The target is a cupin from Zoogloeaceae, a member of a protein family built around a small beta barrel.

Target sequence: MQGNLYAVEPAIRVEEAFSTLFANPVCRVERIVSFGHASPPGFWYEQDEDEWVVLLVGSAALAFADGRVLDLCAGDWTSLPARCRHRVESVSDDALWLAVHCRADEA

The binder is a nanobody, numbered sequentially along its chain, which starts as: QVQLQESGGGLVEAGGSLRLSCLGSGLFSRYGNYGWFRQAPGKEREFVASIITSSGSTNYADSVKGRFTISRDNAKNTVYLQMSSLKPEDTAVYYCAGGKTYLYIVWGQGTQVTVSS

The predicted pose of the binder on its target:
């Protein structure tokens, strides 16, 4: 199986923004197309998996529960440990992400 | 075409209770976080409650803690908001939301809750 991360179809629908590129019982790789919508105030994300994510196109700002804000431009990556609460403070209309989720250590 | 459909709104007297439901269709299992938001006339949409699919962890706005309970029934693809001890200040359109990391949020159409004194 092969593909190109930047090959995004025109007029992609909202429910098609997440594409699973690889998955097994312990990890998952997804490509994510953002439509430029920041997280609504008070809406936080948290998950049981460890995550590594890279912004491939565009710009974004991630906010964390401790008040830290991480600004990202294309090529920047970060890791989000399991249960790390985060939200997207801002994101550009063209943002494209690659996320890797792995079962958190303890298994 | 993921659709979130709210129900259970209506008119209720202060001190009363209502249970809102949010039924998901299509790709409901793809979202890792579900929540309820509300918008009163002339105000911005505000967070009410959320539930994390994988852990079951919940979070509540301070104004509803102890009165509202969010829950999920995976078999029915439904998220609930149990509202108790309702106050006139809770009057708003309530929106269900489903989201996944990096800003992908699907909104329902909203259901009106009106609390009379």
């Amino acid at each position: 199986m092969q593909g190109n991360l930047y090959a995004v179809e025109p007029a992609i629908r909202v429910e098609e923004a997440f594409s699973t590129l690889f998955a097994n019982p312990v990890c998952r790789v997804e490509r994510i197309v953002s439509f430029g919508h920041a997280s609504p105030p008070g809406f936080w994300y948290e998950q049981d998996e460890d995550e590594w994510v890279v912004l491939l196109v565009g710009s974004a700002a991630l906010a964390f529960a401790d008040g830290r804000v991480l600004d990202l431009c294309a090529g920047d990556w970060t890791s989000l440990p399991a249960r790390c609460r985060h939200r997207v403070e801002s994101v550009s209309d063209d943002a494209l992400w690659l996320a890797v989720h792995c079962r958190a250590d303890e298994a | 075409q993921v659709q979130l459909q709210e129900s259970g709104g209506g008119l209720v007297e202060a001190g009363g209770s209502l249970r809102l439901s949010c039924l998901g269709s299509g790709l409901f299992s793809r979202y890792g976080n579900y929540g309820w938001f509300r918008q009163a006339p002339g105000k911005e949409r505000e967070f009410v409650a959320s539930i994390i699919t994988s852990s079951g962890s919940t979070n509540y706005a301070d104004s509803v803690k102890g009165r509202f309970t969010i829950s999920r029934d995976n078999a029915k693809n439904t998220v609930y908001l149990q509202m108790s001890s309702l106050k006139p200040e809770d009057t708003a359109v309530y929106y269900c939301a489903g989201g996944k990391t990096y800003l992908y949020i699907v909104w329902g159409q909203g259901t009106q809750v009106t609390v009379s004194s």

The site combines target strands, carrying F18, E30, E51 and V88, with a target loop that displays P40, F43, W44 and Y45. The nanobody's CDR3 reaches the strands, while its CDRs and framework share the loop. Every structure and outcome here reflects a model's prediction of the interface, not a laboratory measurement.

Each trial makes swaps in the template, meaning the best design so far. Target residues are identified as such, and all others belong to the binder.

## Trial 1: K100->W

In CDR3, K100 rests against target F18 and forms a salt bridge with target E30. Computed for K100->W: weaker binding to the target. The variant has no reliable pose from which to read contacts, but tryptophan cannot keep the salt bridge and may be too bulky here.

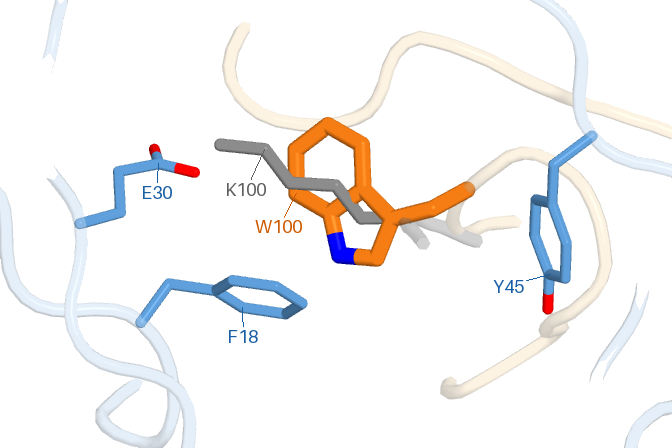
K100->W overlaid on the template's pose, with the old side chain gray, the new one orange, and target F18, E30 and Y45 blue. Only one of the repeated predictions is pictured each time, with dashes for its possible hydrogen bonds; the text counts only contacts that most of the models share.

## Trial 2: R30->S/Y34->K/Y102->F/Y104->R

R30 has no steady partner, and Y34 grazes target F43. Y102 hydrogen bonds to target E51 and packs with target L62, L80 and V88, while Y104 covers target V14, A17, F18 and F35.

The prediction marks this as probably a worse binder. Its placement is uncertain. Phenylalanine lacks the hydroxyl that could bond to target E51, a plausible cost, though no swap is tested alone.

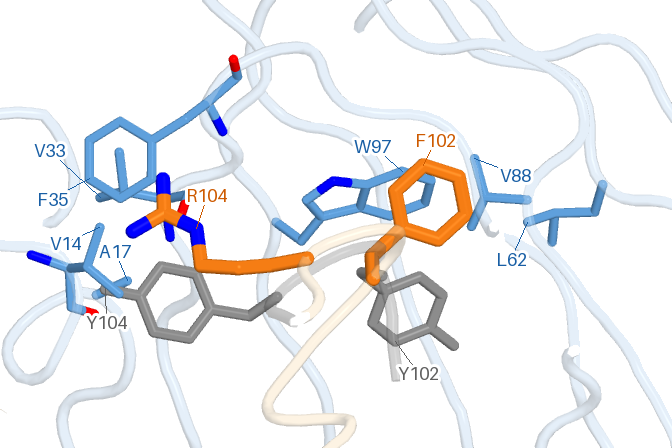
Y102->F/Y104->R overlaid on the template's pose, with target V14, F35, V88 and W97.

## Trial 3: S54->N/S55->K/S57->R/G99->Y

In CDR2, S54 brushes target Q47 and D48, S57 brushes target E46, and S55 has no lasting contact. G99 in CDR3 lies just within reach of target F43 and Y45.

Together these swaps are predicted to disfavor binding, and no dependable pose emerges. Positive charges might seem suited to this acidic edge, but a tyrosine replacing glycine may crowd the target's rings.

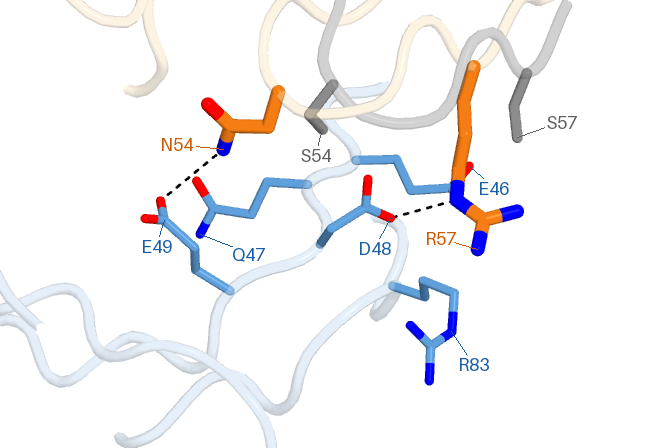
S54->N/S57->R near target E46, Q47 and D48.

## Trial 4: T101->Q/I105->D

Within CDR3, T101 makes only glancing contact with target F18, I32 and Y45, whereas I105 packs against target P40 and F43. Computed for the pair: weaker binding. The new contacts are unresolved. Aspartate would put a charge against a nonpolar patch, which may be costly, but the glutamine could also contribute.

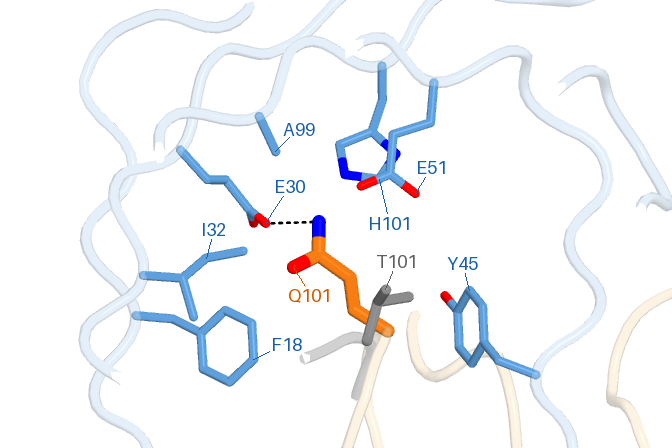
T101->Q among target F18, I32, Y45 and E51.

## Trial 5: G35->L/I52->R/G99->Y/Y104->V

G35 and G99 both skim target F43, and G99 also target Y45. I52 leans on target E46, and Y104 on the patch around target F18.

The model rates this a likely poorer binder and cannot place it with confidence. Enlarging both glycines may take away room that target F43 needs.

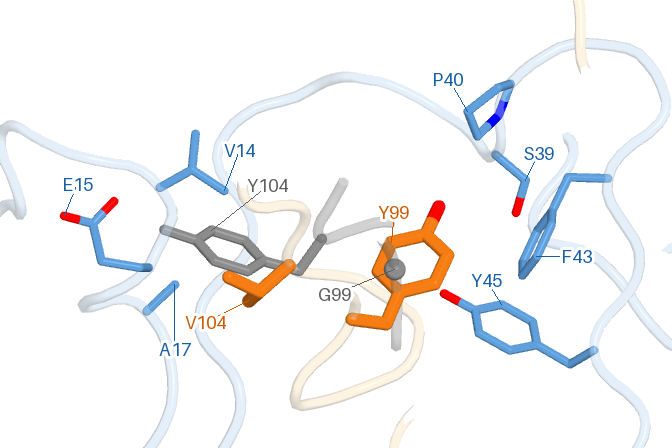
G99->Y/Y104->V with target V14, A17, F43 and Y45.

## Trial 6: N59->G/T101->I

N59 in CDR2 holds no steady contact, and T101 sits loosely by target F18, I32 and Y45. These swaps are expected to work against binding. Without a trustworthy pose, contacts cannot explain the result or assign it to either swap.

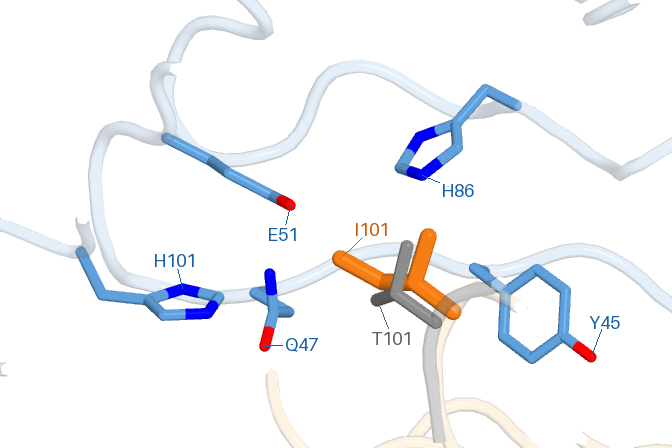
T101->I near target Y45, Q47, E51 and H86.

## Trial 7: S54->F/S55->K/K100->E/Y102->N

S54 grazes target Q47 and D48, and S55 has no regular partner. K100 pairs with target E30 beside target F18, and Y102 bonds to target E51 among nonpolar side chains.

Computed for this set: weaker binding, with no settled pose. Glutamate may repel target E30, and asparagine probably cannot fill the space of the tyrosine ring.

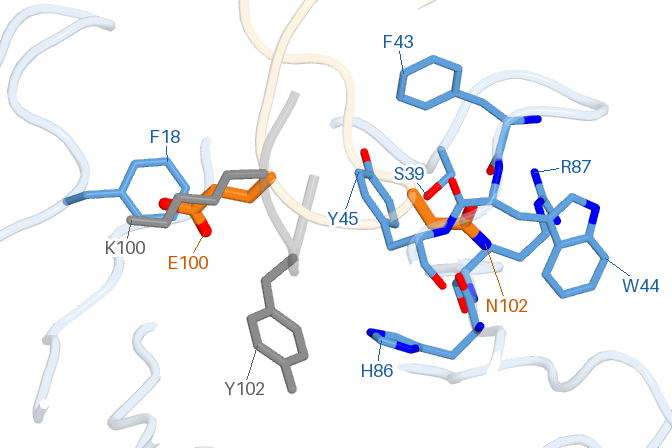
K100->E/Y102->N overlaid on the template's pose, with target F18, F43, Y45 and H86.

## Trial 8: L27->F

L27 in CDR1 lies against target E15. By prediction, L27->F probably makes a worse binder. The model finds no convincing placement, so the cause is unclear, although a rigid ring may fit less easily than leucine. The starting design is still the template.

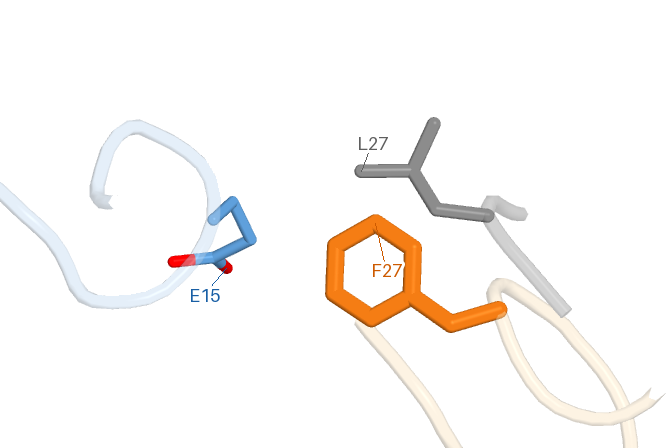
L27->F beside target E15.

## Trial 9: Y34->M/T101->K

Y34 in CDR1 hardly reaches target F43, and T101 only brushes target F18, I32 and Y45. This pair of swaps is predicted to favor binding, and both enter the template.

M34 remains marginal. K101 forms a salt bridge with target E51, hydrogen bonds to target Q47 and H86, packs along target Y45 and H86, and makes a backbone hydrogen bond to target Y45. Elsewhere, Y31 gains target F18 and E30 and R30 meets target R28, while Y104 loses target A17 and F18 and W107 loses target P40. Lysine's reach into a polar pocket is the likeliest benefit, but its effect is not separated from that of M34.

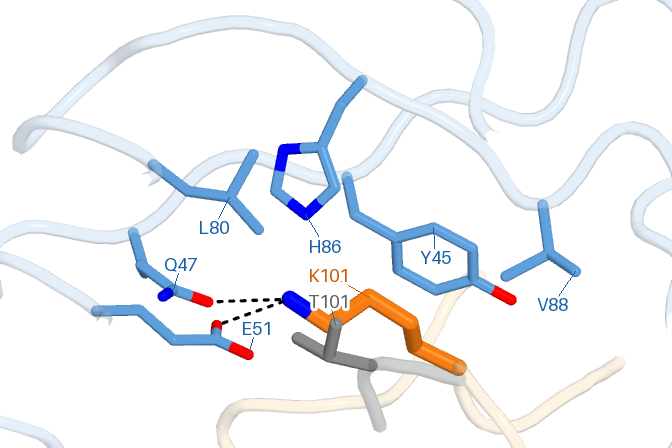
T101->K with target Y45, Q47, E51 and H86.

## Trial 10: G35->F/S50->M

G35 lies at the fringe of target F43. S50 in CDR2 packs against that ring and hydrogen bonds to the backbone of target G42.

Computed for G35->F/S50->M: much weaker binding. No pose is reliable. Methionine gives up the serine hydroxyl, and both larger side chains may obstruct target F43, as suspected for leucine at position 35.

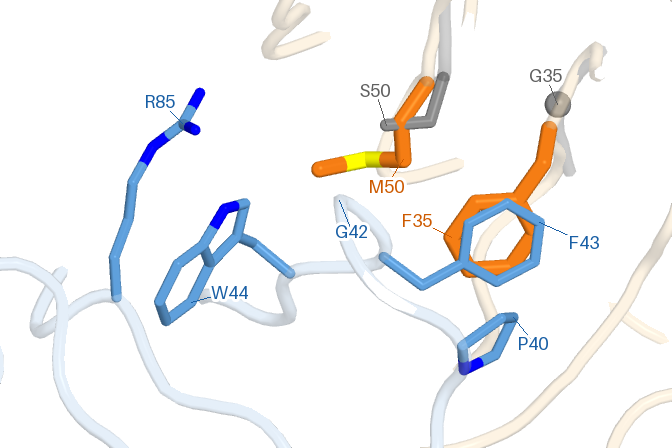
G35->F/S50->M overlaid on the template's pose, with target P40, G42 and F43.

## Trial 11: N33->L

N33 in CDR1 contacts target F43 and Y45 and hydrogen bonds to the backbone of target W44. The prediction for N33->L is a far better binder, and the swap joins the template.

L33 gives up the hydrogen bond but packs against target F43, W44 and Y45. Y102 gains target V53, and W107 regains target P40. Y31 leaves target F18, and R30 moves away from the like charge of target R28. Leucine is close to asparagine in size, so the gain probably comes from matching an aromatic surface with a nonpolar side chain.

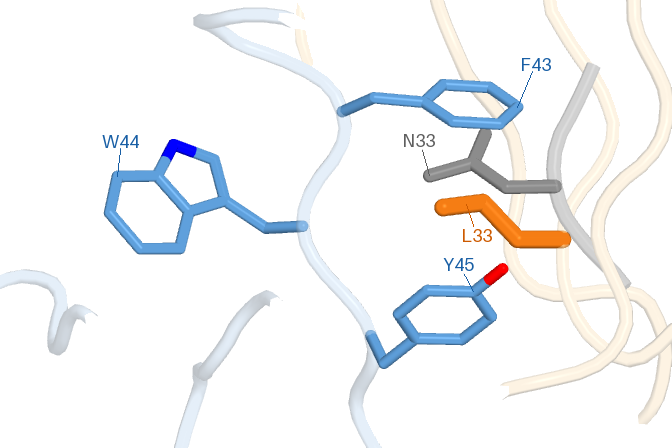
N33->L beside target F43, W44 and Y45.

## Trial 12: G32->D/I52->M/K100->R/Y104->K

In the current template, G32 has no stable contact, I52 touches target Y45 and E46, K100 rests on target F18, and Y104 meets target V14 and H37. The combination is modelled as favoring binding, and all four swaps are carried forward.

D32 now touches target Y45, M52 extends its contacts to target Q47, and R100 keeps target F18. K104 lies against target E16 and H37, with a backbone hydrogen bond to the former. L103 trades target I32 for target F18, and Y102 loses its packing against target E51. Broader coverage of the target's loops may explain the gain, though no single swap can claim it.

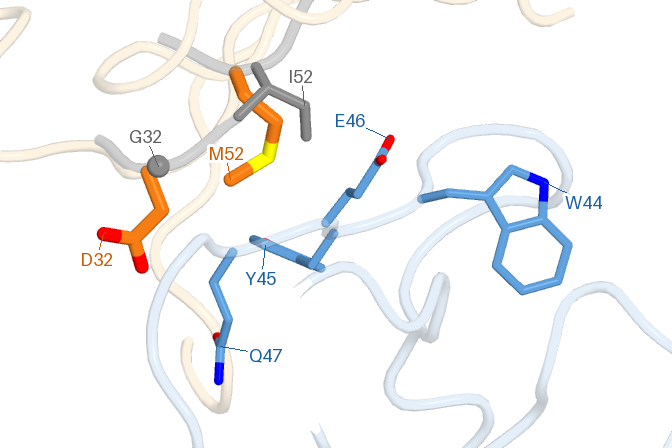
G32->D/I52->M with target W44, Y45, E46 and Q47.

## Trial 13: R100->G

R100 lies against target F18. Computed for R100->G: much weaker binding. G100 makes a backbone hydrogen bond to target Y45 but loses target F18, and glycine may also loosen CDR3. Together with the tryptophan and glutamate variants, this suggests that the position suits a long, flexible, positive side chain.

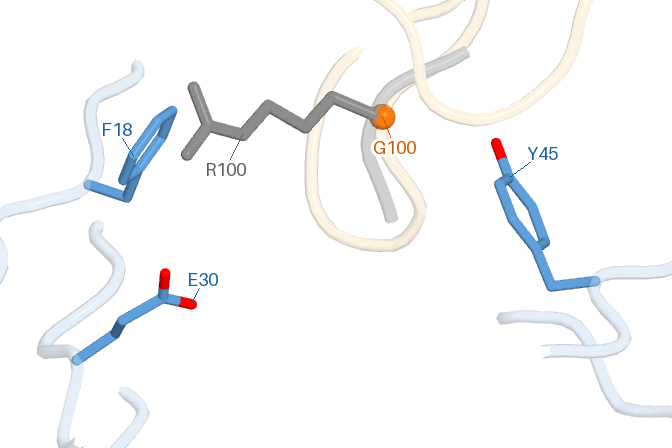
R100->G near target F18, E30 and Y45.

## Trial 14: I105->T

I105 sits on target P40 and F43. The model reads I105->T as probably a neutral change, and the template keeps isoleucine. T105 retains only target P40, while R100 gains a backbone hydrogen bond to target Y45. These changes may offset each other, and an uncharged threonine is plausibly easier to accommodate than the earlier aspartate.

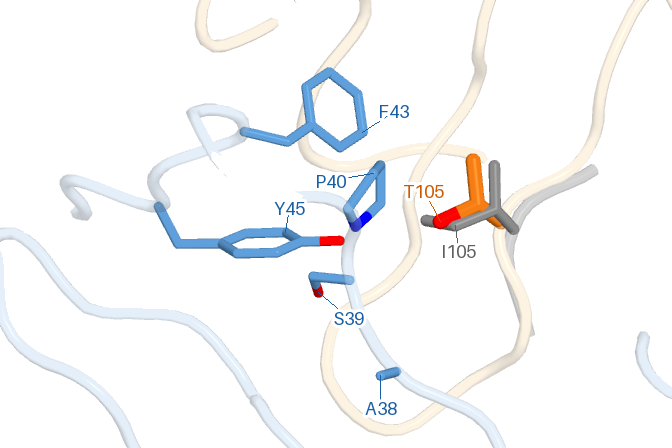
I105->T with target P40, F43 and Y45.

## Trial 15: Y31->L

Y31 in CDR1 has no persistent target contact in this template. Y31->L is predicted to have a neutral influence on binding and is not kept. L31 finds no steady partner either, which probably explains the indifference.

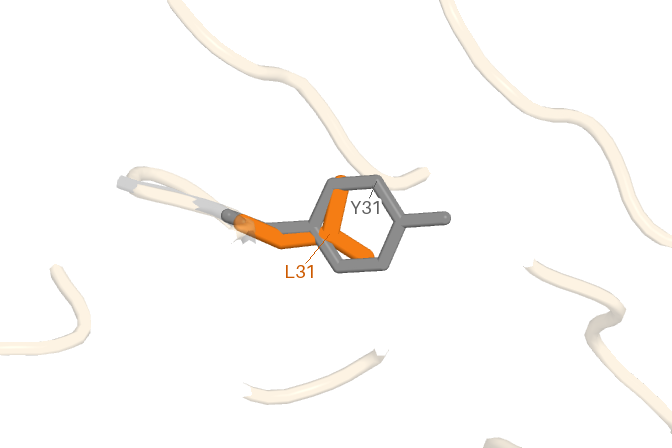
Y31->L, with no target residue near enough to be drawn.

## Trial 16: L33->Y

L33 nestles against target F43, W44 and Y45. Computed for L33->Y: far weaker binding.

Y33 keeps target F43 and Y45 but loses target W44. The disturbance spreads: D32 loses target Y45, F37 loses target F43, and K101 stops packing against target H86. New contacts from M52, S55 and L103, to target F43, D48 and I32 respectively, apparently do not compensate. Tyrosine seems too large for a space that leucine fits.

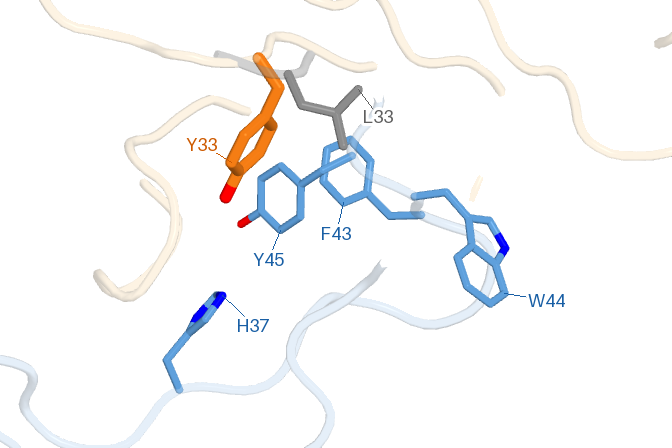
L33->Y among target H37, F43, W44 and Y45.

## Trial 17: S55->T/K101->D/L103->Q/K104->R

S55 skims target E46 and D48. K101 bonds to target Q47, E51 and H86. L103 contacts target E16, F18, S34 and H37, and K104 contacts target E16 and H37. In the prediction this is probably a neutral change, so the template stays.

D101 keeps target Y45 and H86 but puts a like charge near target E51. T55 packs against target D48, Q103 hydrogen bonds to the backbone of target A17 and V33, and R104 to that of target G36. Y102 trades packing on target V88 for target E51. The new bonds may offset the lost salt bridge, or that bridge may matter less than it appears to.

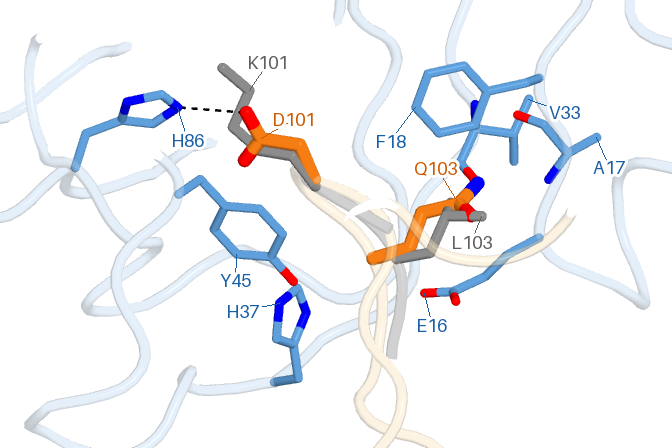
K101->D/L103->Q with target A17, F18, V33, Y45 and H86.

## The best design and its interface

The best design is the template from trial 12, carrying G32->D/N33->L/Y34->M/I52->M/K100->R/T101->K/Y104->K. Its interface is modelled with confidence, and it is predicted to bind far better than the start.

Final sequence: QVQLQESGGGLVEAGGSLRLSCLGSGLFSRYDLMGWFRQAPGKEREFVASIMTSSGSTNYADSVKGRFTISRDNAKNTVYLQMSSLKPEDTAVYYCAGGRKYLKIVWGQGTQVTVSS

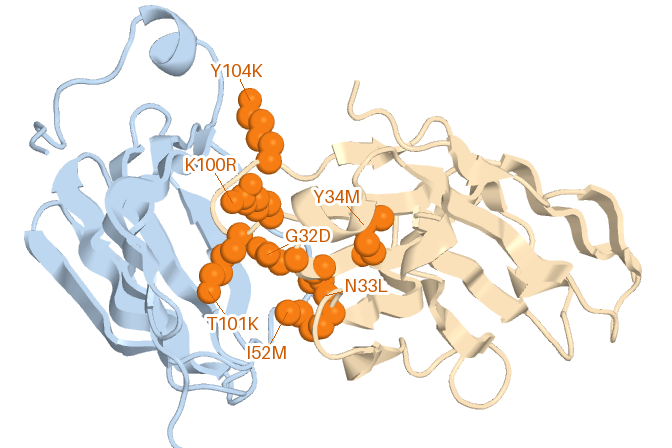
The whole final complex, with the target pale blue, the binder pale orange, and side chains that differ from the start as orange spheres.

Against the target's aromatic loop, the predictions favor a medium-sized nonpolar side chain at position 33, where leucine far outdoes both asparagine and tyrosine. F37, F47, S50 and I105 surround target F43, W107 meets target P40, and D32 and M52 adjoin target Y45. Position 105 tolerates threonine, and position 31 tolerates leucine.

In CDR3, they favor arginine or lysine at 100 against target F18. Tyrosine remains at 102, bonding to target E51 amid target I32, V53, V88 and W97, although its replacements are tested only in groups. Lysine at 101 suits the pocket of target Q47, E51 and H86, yet aspartate is tolerated alongside other swaps. Positions 103 and 104 make backbone hydrogen bonds to target H37 and E16 and appear more open to variation.

The predictions argue against glycine or tryptophan at 100, tyrosine at 33 and phenylalanine at 27. More tentatively, since the evidence comes from combined swaps, they favor keeping 35, 50 and 99 small and keeping negative charge away from 105.